# Fitting a minibinder to MutT

The starting design is a helical minibinder of 91 residues, and it has no well-defined resting place on its target: the prediction cannot position it with confidence. That target is the DNA mismatch repair protein MutT, or possibly one domain of it.

Target sequence: MKVSTLCYINDGFKTLMLHRTKKENDMHKGKWNGLGGKLESGESPEECVKREVFEESGLKISSPILRGIITFPEFDTQNDWLVFIYTTNKFKGKLIESDEGDLDWIPNQKINTLNLWEGDKIFMEWLQKEKFFSAKFIYKKGVLKNYNVIFY

Starting binder: HPRLVEAARRVVGAPDEDLIEAATAVIAVARASDDPDEQKLRARVKRARYTFYQAMEGGTPEEQRRQAERIHRALRALESGDFDEAMEIVR

The two are predicted to dock like this:
């Protein structure tokens, strides 16, 4: 099982999104994502999310809020993925060039017009809720087949 | 490693305040490489950049100097064509 973090940085009006454009063999190529990556040995999810956001964007985030967890069975055909979903509105620093693609501040009302994973359109609506979520999203060949969610 | 040497040449000697950007330029060049060793260097430089950032955020002056010098040494090694030395510095 692979464990990773995903963070949506939001200033109240816009969300920082990454357009995955720069890697030829990227399964996410052409998609827009939040910022994140895999946990390293000995790392907590909070440590990982702060490190990954800095590494991809140059931003220092503080007080990331854990909104939920999502299981993606066989998302890359070989591994199950467990993803910790964070948001924050507390950030500072200057954007740097991302290795993975192009960073852009997307107006919140335009996020659903982006080329997102279909499951991302679903769980991003949950980020505004006050309840923690635990979900499972089942993809086959890049197509969302079904999902379930529990709110706490 | 001619593209990495050139990238390092453009940014060697950057003042400490520009080291985040200098490391980023090297990372960008390494990203385009098909060489697995250059991809390993990319990952190590990304880690060194973050460690330097953390030192600048809350480290002692000695720790700040040490992490800045680490990046300076790696850039000088790359600029000189000494790829293995650069890899060791940022291991």
């Amino acid at each position: 099982m692979k464990v990773s973090t995903l963070c949506y940085i939001n200033d109240g009006f816009k969300t920082l999104m990454l357009h995955r454009t720069k890697k030829e063999n990227d399964m996410h190529k052409g998609k827009w994502n939040g910022l994140g990556g895999k946990l390293e040995s000995g790392e907590s999810p909070e440590e990982c999310v702060k490190r990954e956001v800095f590494e991809e964007s140059g931003l220092k985030i503080s007080s990331p809020i854990l909104r939920g967890i999502i299981t993606f069975p066989e998302f890359d055909t070989q591994n199950d993925w467990l993803v910790f979903i964070y948001t924050t509105n507390k950030f500072k620093g200057k954007l740097i060039e991302s290795d993975e693609g192009d960073l852009d501040w997307i107006p919140n009302q335009k996020i659903n017009t982006l080329n997102l994973w279909e499951g991302d359109k679903i769980f991003m609506e949950w980020l505004q809720k006050e309840k923690f979520f635990s979900a499972k999203f089942i993809y086959k060949k890049g197509v969302l087949k079904n999902y379930n969610v529990i709110f706490y | 490693h001619p593209r990495l040497v050139e990238a390092a040449r453009r940014v060697v000697g950057a003042p400490d305040e520009d080291l985040i950007e200098a490391a980023t330029a090297v990372i960008a060049v390494a990203r385009a490489s098909d060489d697995p060793d250059e991809q390993k260097l990319r990952a190590r430089v990304k880690r060194a950049r973050y460690t330097f950032y953390q030192a600048m955020e809350g480290g002692t002056p000695e720790e700040q100097r040490r992490q800045a010098e680490r990046i300076h040494r790696a850039l000088r090694a790359l600029e000189s064509g000494d790829f293995d030395e650069a890899m060791e510095i940022v291991r």

Every structure and every change in binding described here is computed, not measured. Each candidate is made by editing the current lead, the best binder so far, and is then compared with it.

## The binder's second and third helices

The first candidate is Glu21→Asp/Tyr53→Lys, which shortens an acid on helix 2 and swaps a ring on helix 3 for a positive charge. Neither original residue has a known partner. What does this do to binding? It is predicted to impair it. The binder still has no reliable placement, so no contact explains the decline.

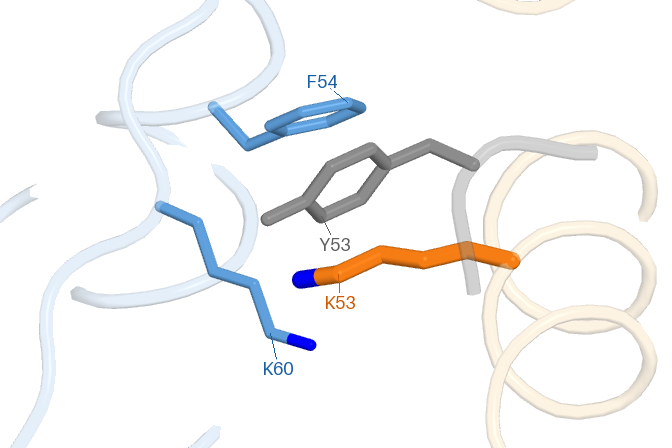
Tyr53→Lys near the target's Phe54 and Lys60, with the old side chain in gray, the new one in orange and target residues in blue. The close-ups each come from a single predicted structure, whose polar contacts are dashed; the discussion ignores those that don't recur across predictions.

Arg42→Ala/Tyr53→Lys pairs the same lysine with the removal of an arginine on helix 3, again at positions without established contacts. Does it compromise binding relative to the current lead? Yes, the prediction is worse, and the placement stays uncertain. Lys53 is common to both candidates, which makes it a suspect, but neither tests it alone.

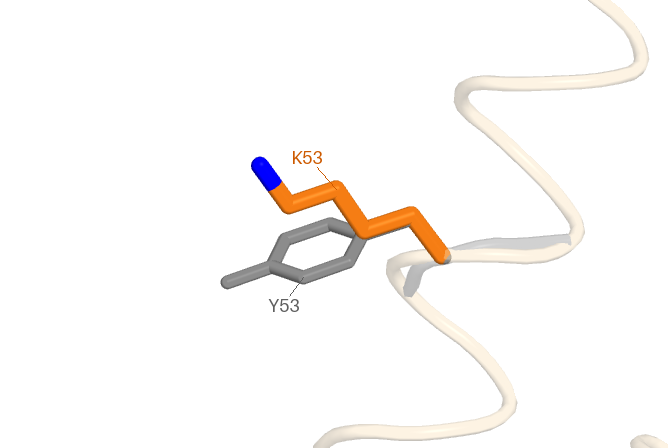
Tyr53→Lys, with the old binder overlaid on the new pose and no target residue close enough to draw.

Ile20→Leu/Arg49→Glu reshapes a hydrophobic side chain on helix 2 and reverses a charge on helix 3, neither with a known partner. How does affinity respond? Predicted affinity decreases. With no dependable pose before or after, the cause stays open.

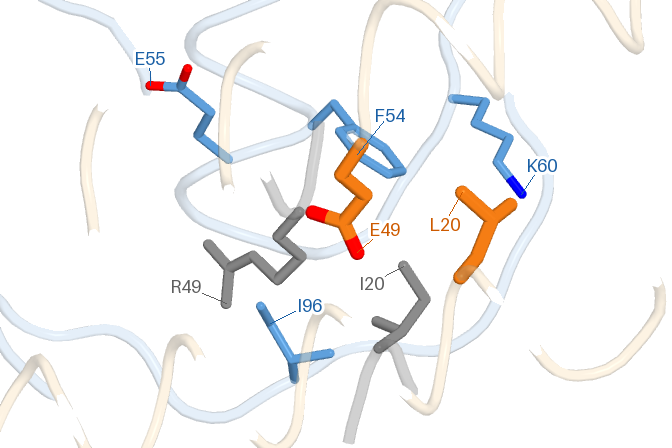
Ile20→Leu/Arg49→Glu near the target's Phe54, Glu55, Lys60 and Ile96.

## Position 57 and the binder's arginines

Glu57→Asp shortens an acid on helix 3 by one carbon. The glutamate has no assigned contact. Would this variant hurt the binder's grip? No, it is expected to improve it, and it becomes the current lead. The binder now has a confident pose, in which Asp57 rests against the target's Lys60 and forms a salt bridge with it. The shorter, less flexible side chain may hold its charge in a better spot.

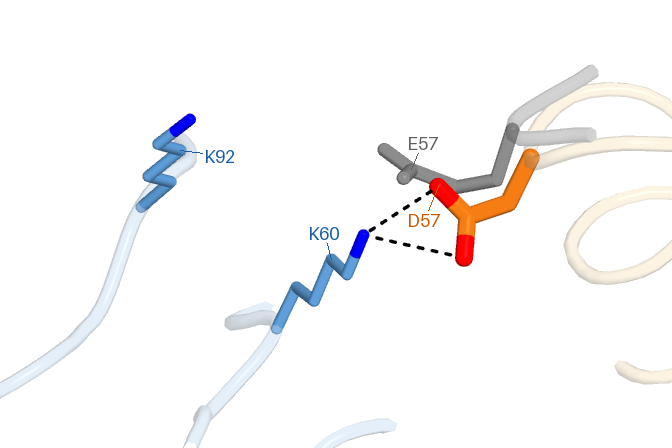
Glu57→Asp beside the target's Lys60 and Lys92.

In this pose, the binder's Arg31 on helix 2 forms salt bridges with the target's Glu97 and Asp99, while also lying against the like-charged Lys22. The binder's Arg42 pairs with Asp99 too. What does Arg31→Leu/Arg42→Gln do to binding? It sharply impairs predicted binding, and the pose is no longer reliable. Removing both positive charges probably leaves this acidic target loop short of partners, though the blame cannot be divided.

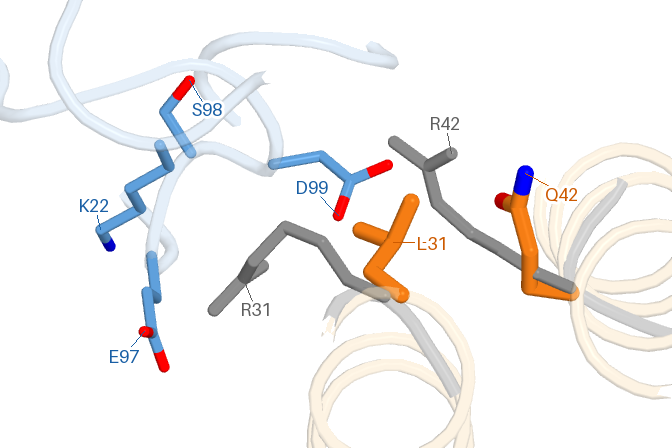
Arg31→Leu/Arg42→Gln, overlaid on the earlier pose, near the target's Lys22, Glu97, Ser98 and Asp99.

Asp57→Gln puts a longer, neutral amide in place of the acid that pairs with the target's Lys60. Does it compromise binding? Yes, severely in the prediction, and the binder loses its defined placement. Glutamine can form hydrogen bonds but not a salt bridge, so this particular lead seems to depend on the charge pair.

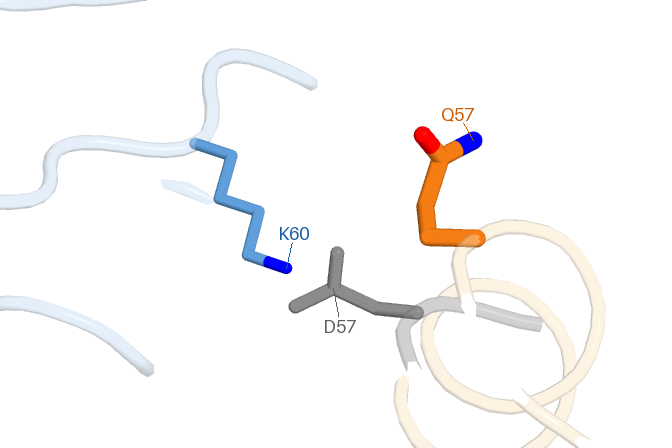
Asp57→Gln beside the target's Lys60.

Arg42→Gln/Asp57→Ser neutralizes the binder's partners for the target's Asp99 and Lys60, respectively. What is the effect on affinity? Computed affinity drops steeply, and no trustworthy pose remains. Losing salt bridges at separate parts of the site is a plausible cause, but either edit might be enough.

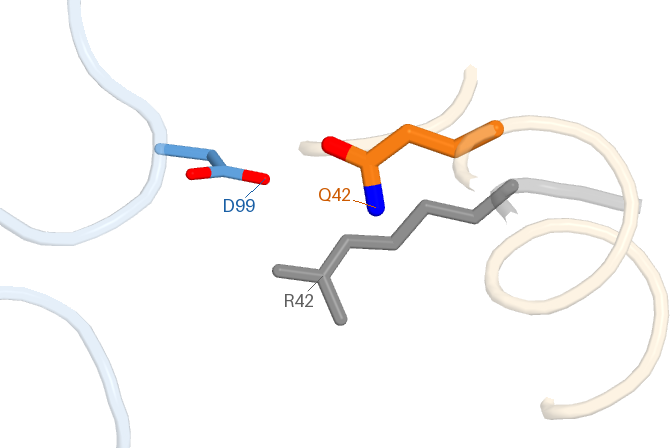
Arg42→Gln beside the target's Asp99.

Arg31→Lys keeps the positive charge that faces the target's Glu97 and Asp99 and sits close to its Lys22. Would it hurt the grip? Yes, it is expected to weaken binding, and the placement becomes uncertain. Charge alone is evidently not enough here: lysine may lack the reach and broad hydrogen-bonding tip that arginine uses in this lead.

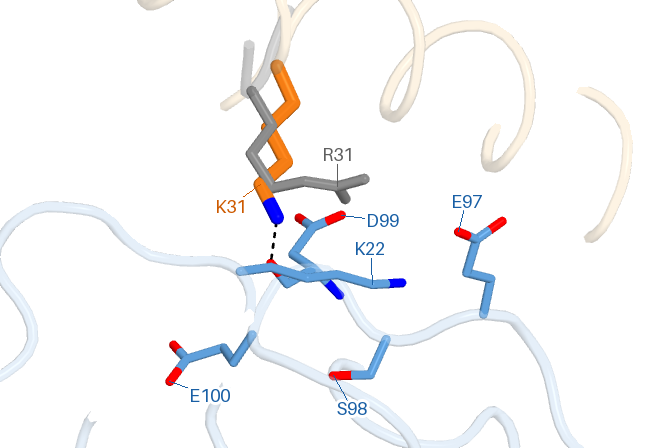
Arg31→Lys among the target's Lys22 and the loop from Glu97 to Glu100.

## The target's acidic loop and Phe54

Ala28→Leu/Tyr53→Trp enlarges two side chains. Ala28, on helix 2, only grazes the target's Glu97, while Tyr53 lies against its Phe54 and Lys60. What does the added bulk do to binding? It greatly enhances predicted binding, and this candidate becomes the current lead.

Leu28 nestles against the target's Glu97 and Asp99, and Trp53 keeps the tyrosine's partners. The binder's Arg31 gives up its salt bridges and gains a hydrogen bond to the backbone of Asp99. Fuller packing is the likely benefit, since even charged target residues offer carbon surface to lean on, but neither edit can claim the credit alone.

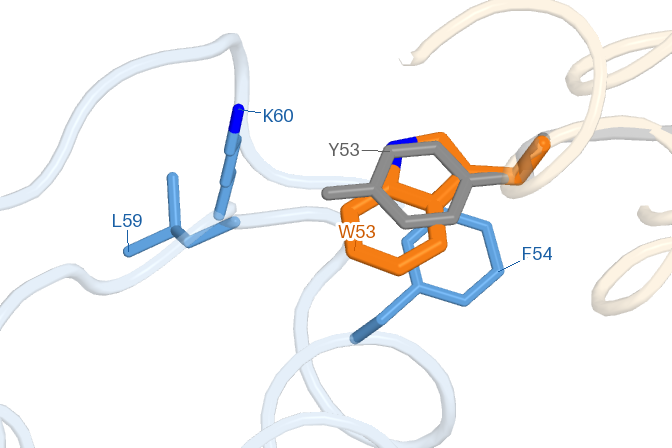
Tyr53→Trp beside the target's Phe54, Leu59 and Lys60.

The binder's Arg31 now hydrogen-bonds to the backbone of the target's Lys22 and Asp99. Its Arg47, on helix 3, pairs with the target's Glu40, close to the like-charged Arg51. Does Arg31→Gln/Arg47→Gly compromise binding? Yes, by a large predicted margin, and confidence in the pose disappears. The lost polar contacts could be responsible, as could glycine's tendency to loosen a helix.

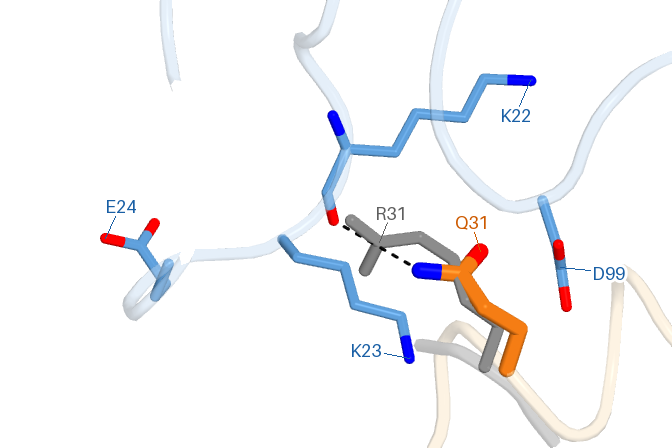
Arg31→Gln near the target's Lys22, Lys23, Glu24 and Asp99.

Ile27→Thr/Arg42→Met alters two neighbors of the target's Asp99: Ile27 presses against it from helix 2, and Arg42 supplies a salt bridge. How does affinity fare? Predicted affinity falls a long way. Thr27 makes no consistent contact, and Met42 merely brushes Asp99. This suggests that the aspartate needs close packing, a countercharge or both.

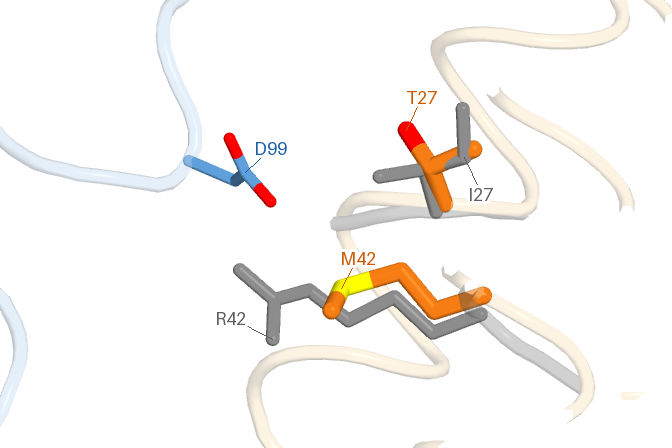
Ile27→Thr/Arg42→Met around the target's Asp99.

Arg31→Ala/Asp57→Gln removes the side chain that bonds to the target's backbone at Lys22 and Asp99, and neutralizes the partner of its Lys60. Would this hurt the grip? No, it is predicted to improve it, and both edits pass into the current lead. Ala31 only skims Asp99, while Gln57 hydrogen-bonds to Lys60.

The same Asp57→Gln edit was very costly in an earlier lead, so its effect appears to depend on context. Perhaps Leu28 and Trp53 now hold the binder well enough to spare the salt bridge, and alanine avoids putting a positive charge beside the target's Lys22. The separate contributions are unknown.

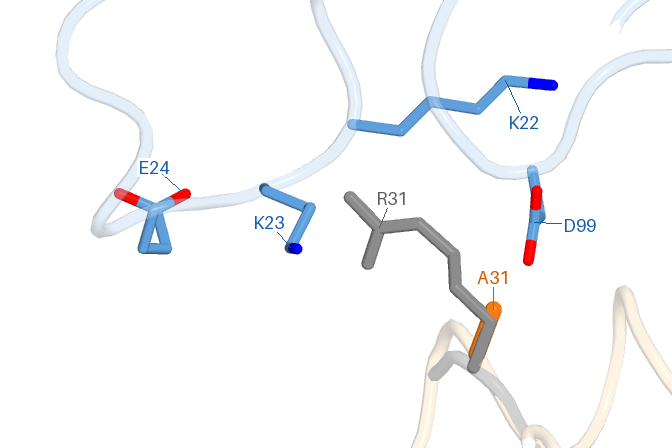
Arg31→Ala near the target's Lys22, Lys23, Glu24 and Asp99.

## The binder's aromatic side chains and their surroundings

The binder's Arg49 lies along the target's Phe54 and hydrogen-bonds to the backbone of Glu55, while Trp53 covers Phe54 and Lys60. What does Arg49→Tyr/Trp53→Gly do to binding? It badly impairs modelled binding, leaving no reliable pose. Glycine removes the whole ring system, and a tyrosine one helical turn away apparently cannot compensate, or may itself fit poorly.

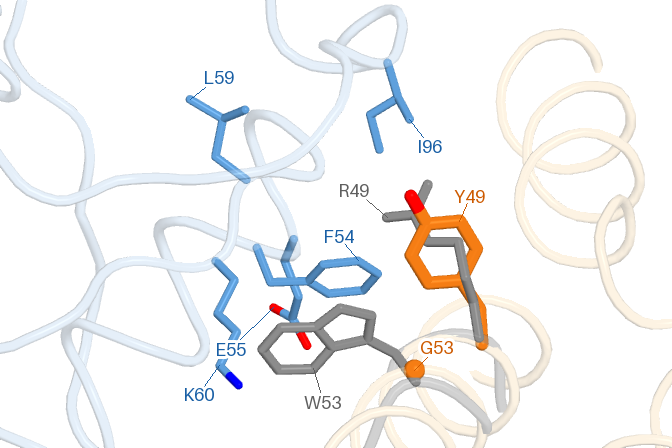
Arg49→Tyr/Trp53→Gly, overlaid on the earlier pose, near the target's Phe54, Glu55, Leu59 and Lys60.

Glu21→Gln removes the charge from a helix 2 residue that forms a salt bridge with the target's Lys94. Does it compromise binding? No, it roughly matches the current lead in the prediction, and the lead keeps its glutamate. Gln21 makes only glancing contact with the target's Leu95 and Ile96. The salt bridge seems to add little, as is common for charge pairs exposed to water.

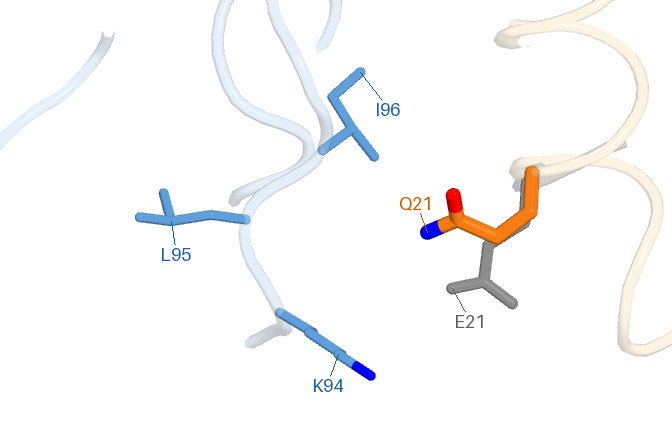
Glu21→Gln near the target's Lys94, Leu95 and Ile96.

Ala31→Glu/Trp53→Lys introduces charges where alanine skims the target's Asp99 and tryptophan rests on its Phe54 and Lys60. What happens to affinity? Computed affinity decreases greatly, and the binder can no longer be placed with confidence. Each edit could bring like charges together, Glu31 with Asp99 and Lys53 with Lys60, and the aromatic packing is lost as well.

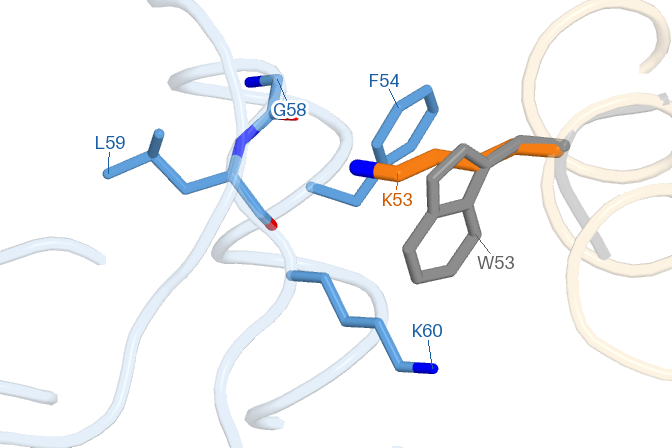
Trp53→Lys, overlaid on the earlier pose, near the target's Phe54, Gly58, Leu59 and Lys60.

Leu28→Ala/Trp53→Lys combines that lysine with trimming the leucine that leans on the target's Glu97 and Asp99. Would it hurt the grip? Yes, binding is expected to be much weaker, with no settled pose. Hydrophobic bulk disappears from both helices, which is the likely cause. Every candidate with Lys53 has now done worse, though always alongside another edit.

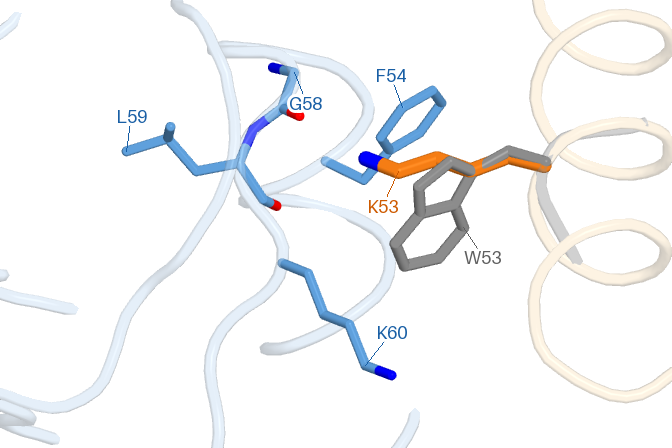
Trp53→Lys from the Leu28→Ala/Trp53→Lys candidate, overlaid on the earlier pose, near the target's Phe54, Gly58, Leu59 and Lys60.

On helix 3, the binder's Lys46 touches the target's Asp99 and forms a salt bridge with it, and its Tyr50 sits against the target's Arg51 and Phe54. What does Lys46→Glu/Tyr50→Trp do to binding? It strongly impairs predicted binding, and the pose becomes unreliable. Glu46 would probably repel Asp99, and the larger ring may crowd its neighbors, but the two effects cannot be separated.

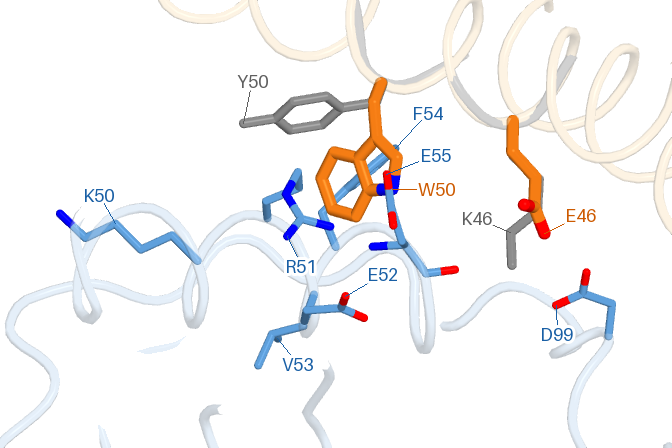
Lys46→Glu/Tyr50→Trp, overlaid on the earlier pose, near target residues including Arg51, Phe54, Glu55 and Asp99.

Tyr50→Gln replaces the ring that contacts the target's Arg51 and Phe54 with a flexible polar side chain. Does it compromise binding? Yes, the prediction is worse. The binder shifts to a different pose, and Gln50 finds no lasting partner. The tyrosine's flat face probably helps to set the binder's orientation.

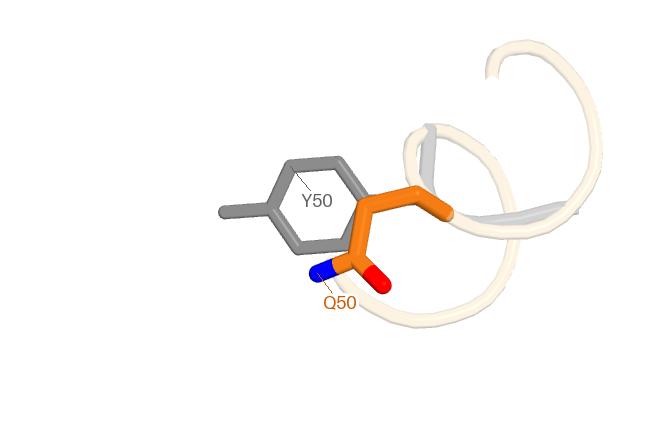
Tyr50→Gln, with the old binder overlaid on the new pose and no target residue close enough to draw.

## What the target wants from a binder

The best design carries Ala28→Leu/Arg31→Ala/Tyr53→Trp/Glu57→Gln relative to the start, with position 57 reached by way of aspartate. It is predicted to bind far better than the starting design, and its modelled interface is confident.

Final binder: HPRLVEAARRVVGAPDEDLIEAATAVILVAAASDDPDEQKLRARVKRARYTFWQAMQGGTPEEQRRQAERIHRALRALESGDFDEAMEIVR

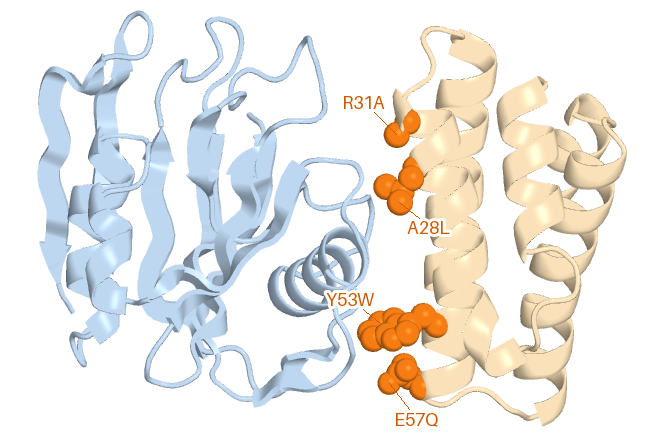
The final complex, with the target in pale blue, the binder in pale orange and the side chains that differ from the start as orange spheres.

The predictions favor a binder that covers the target's Phe54 with large side chains. Tyr50 and Trp53 supply aromatic faces, joined by Ile20 and by Arg49, which also bonds to the backbone of the target's Glu55. They also favor surrounding the target's Asp99 with positive charge from binder positions 42 and 46 and hydrophobic packing from positions 27 and 28. Much of this evidence comes from paired edits, so it supports these groups more firmly than any one member.

Around these anchors, position 57 suits a polar partner for the target's Lys60: aspartate in the earlier leads, glutamine once Leu28, Ala31 and Trp53 are present. In that setting, position 31 can be small and neutral. The binder's Arg47 pairs with the target's Glu40, though its worth is not tested alone, and the charge at binder position 21 appears dispensable.

The predictions argue against putting acids near the target's Asp99, stripping away its positive partners, placing lysine at binder position 53, or giving up the rings that cover Phe54.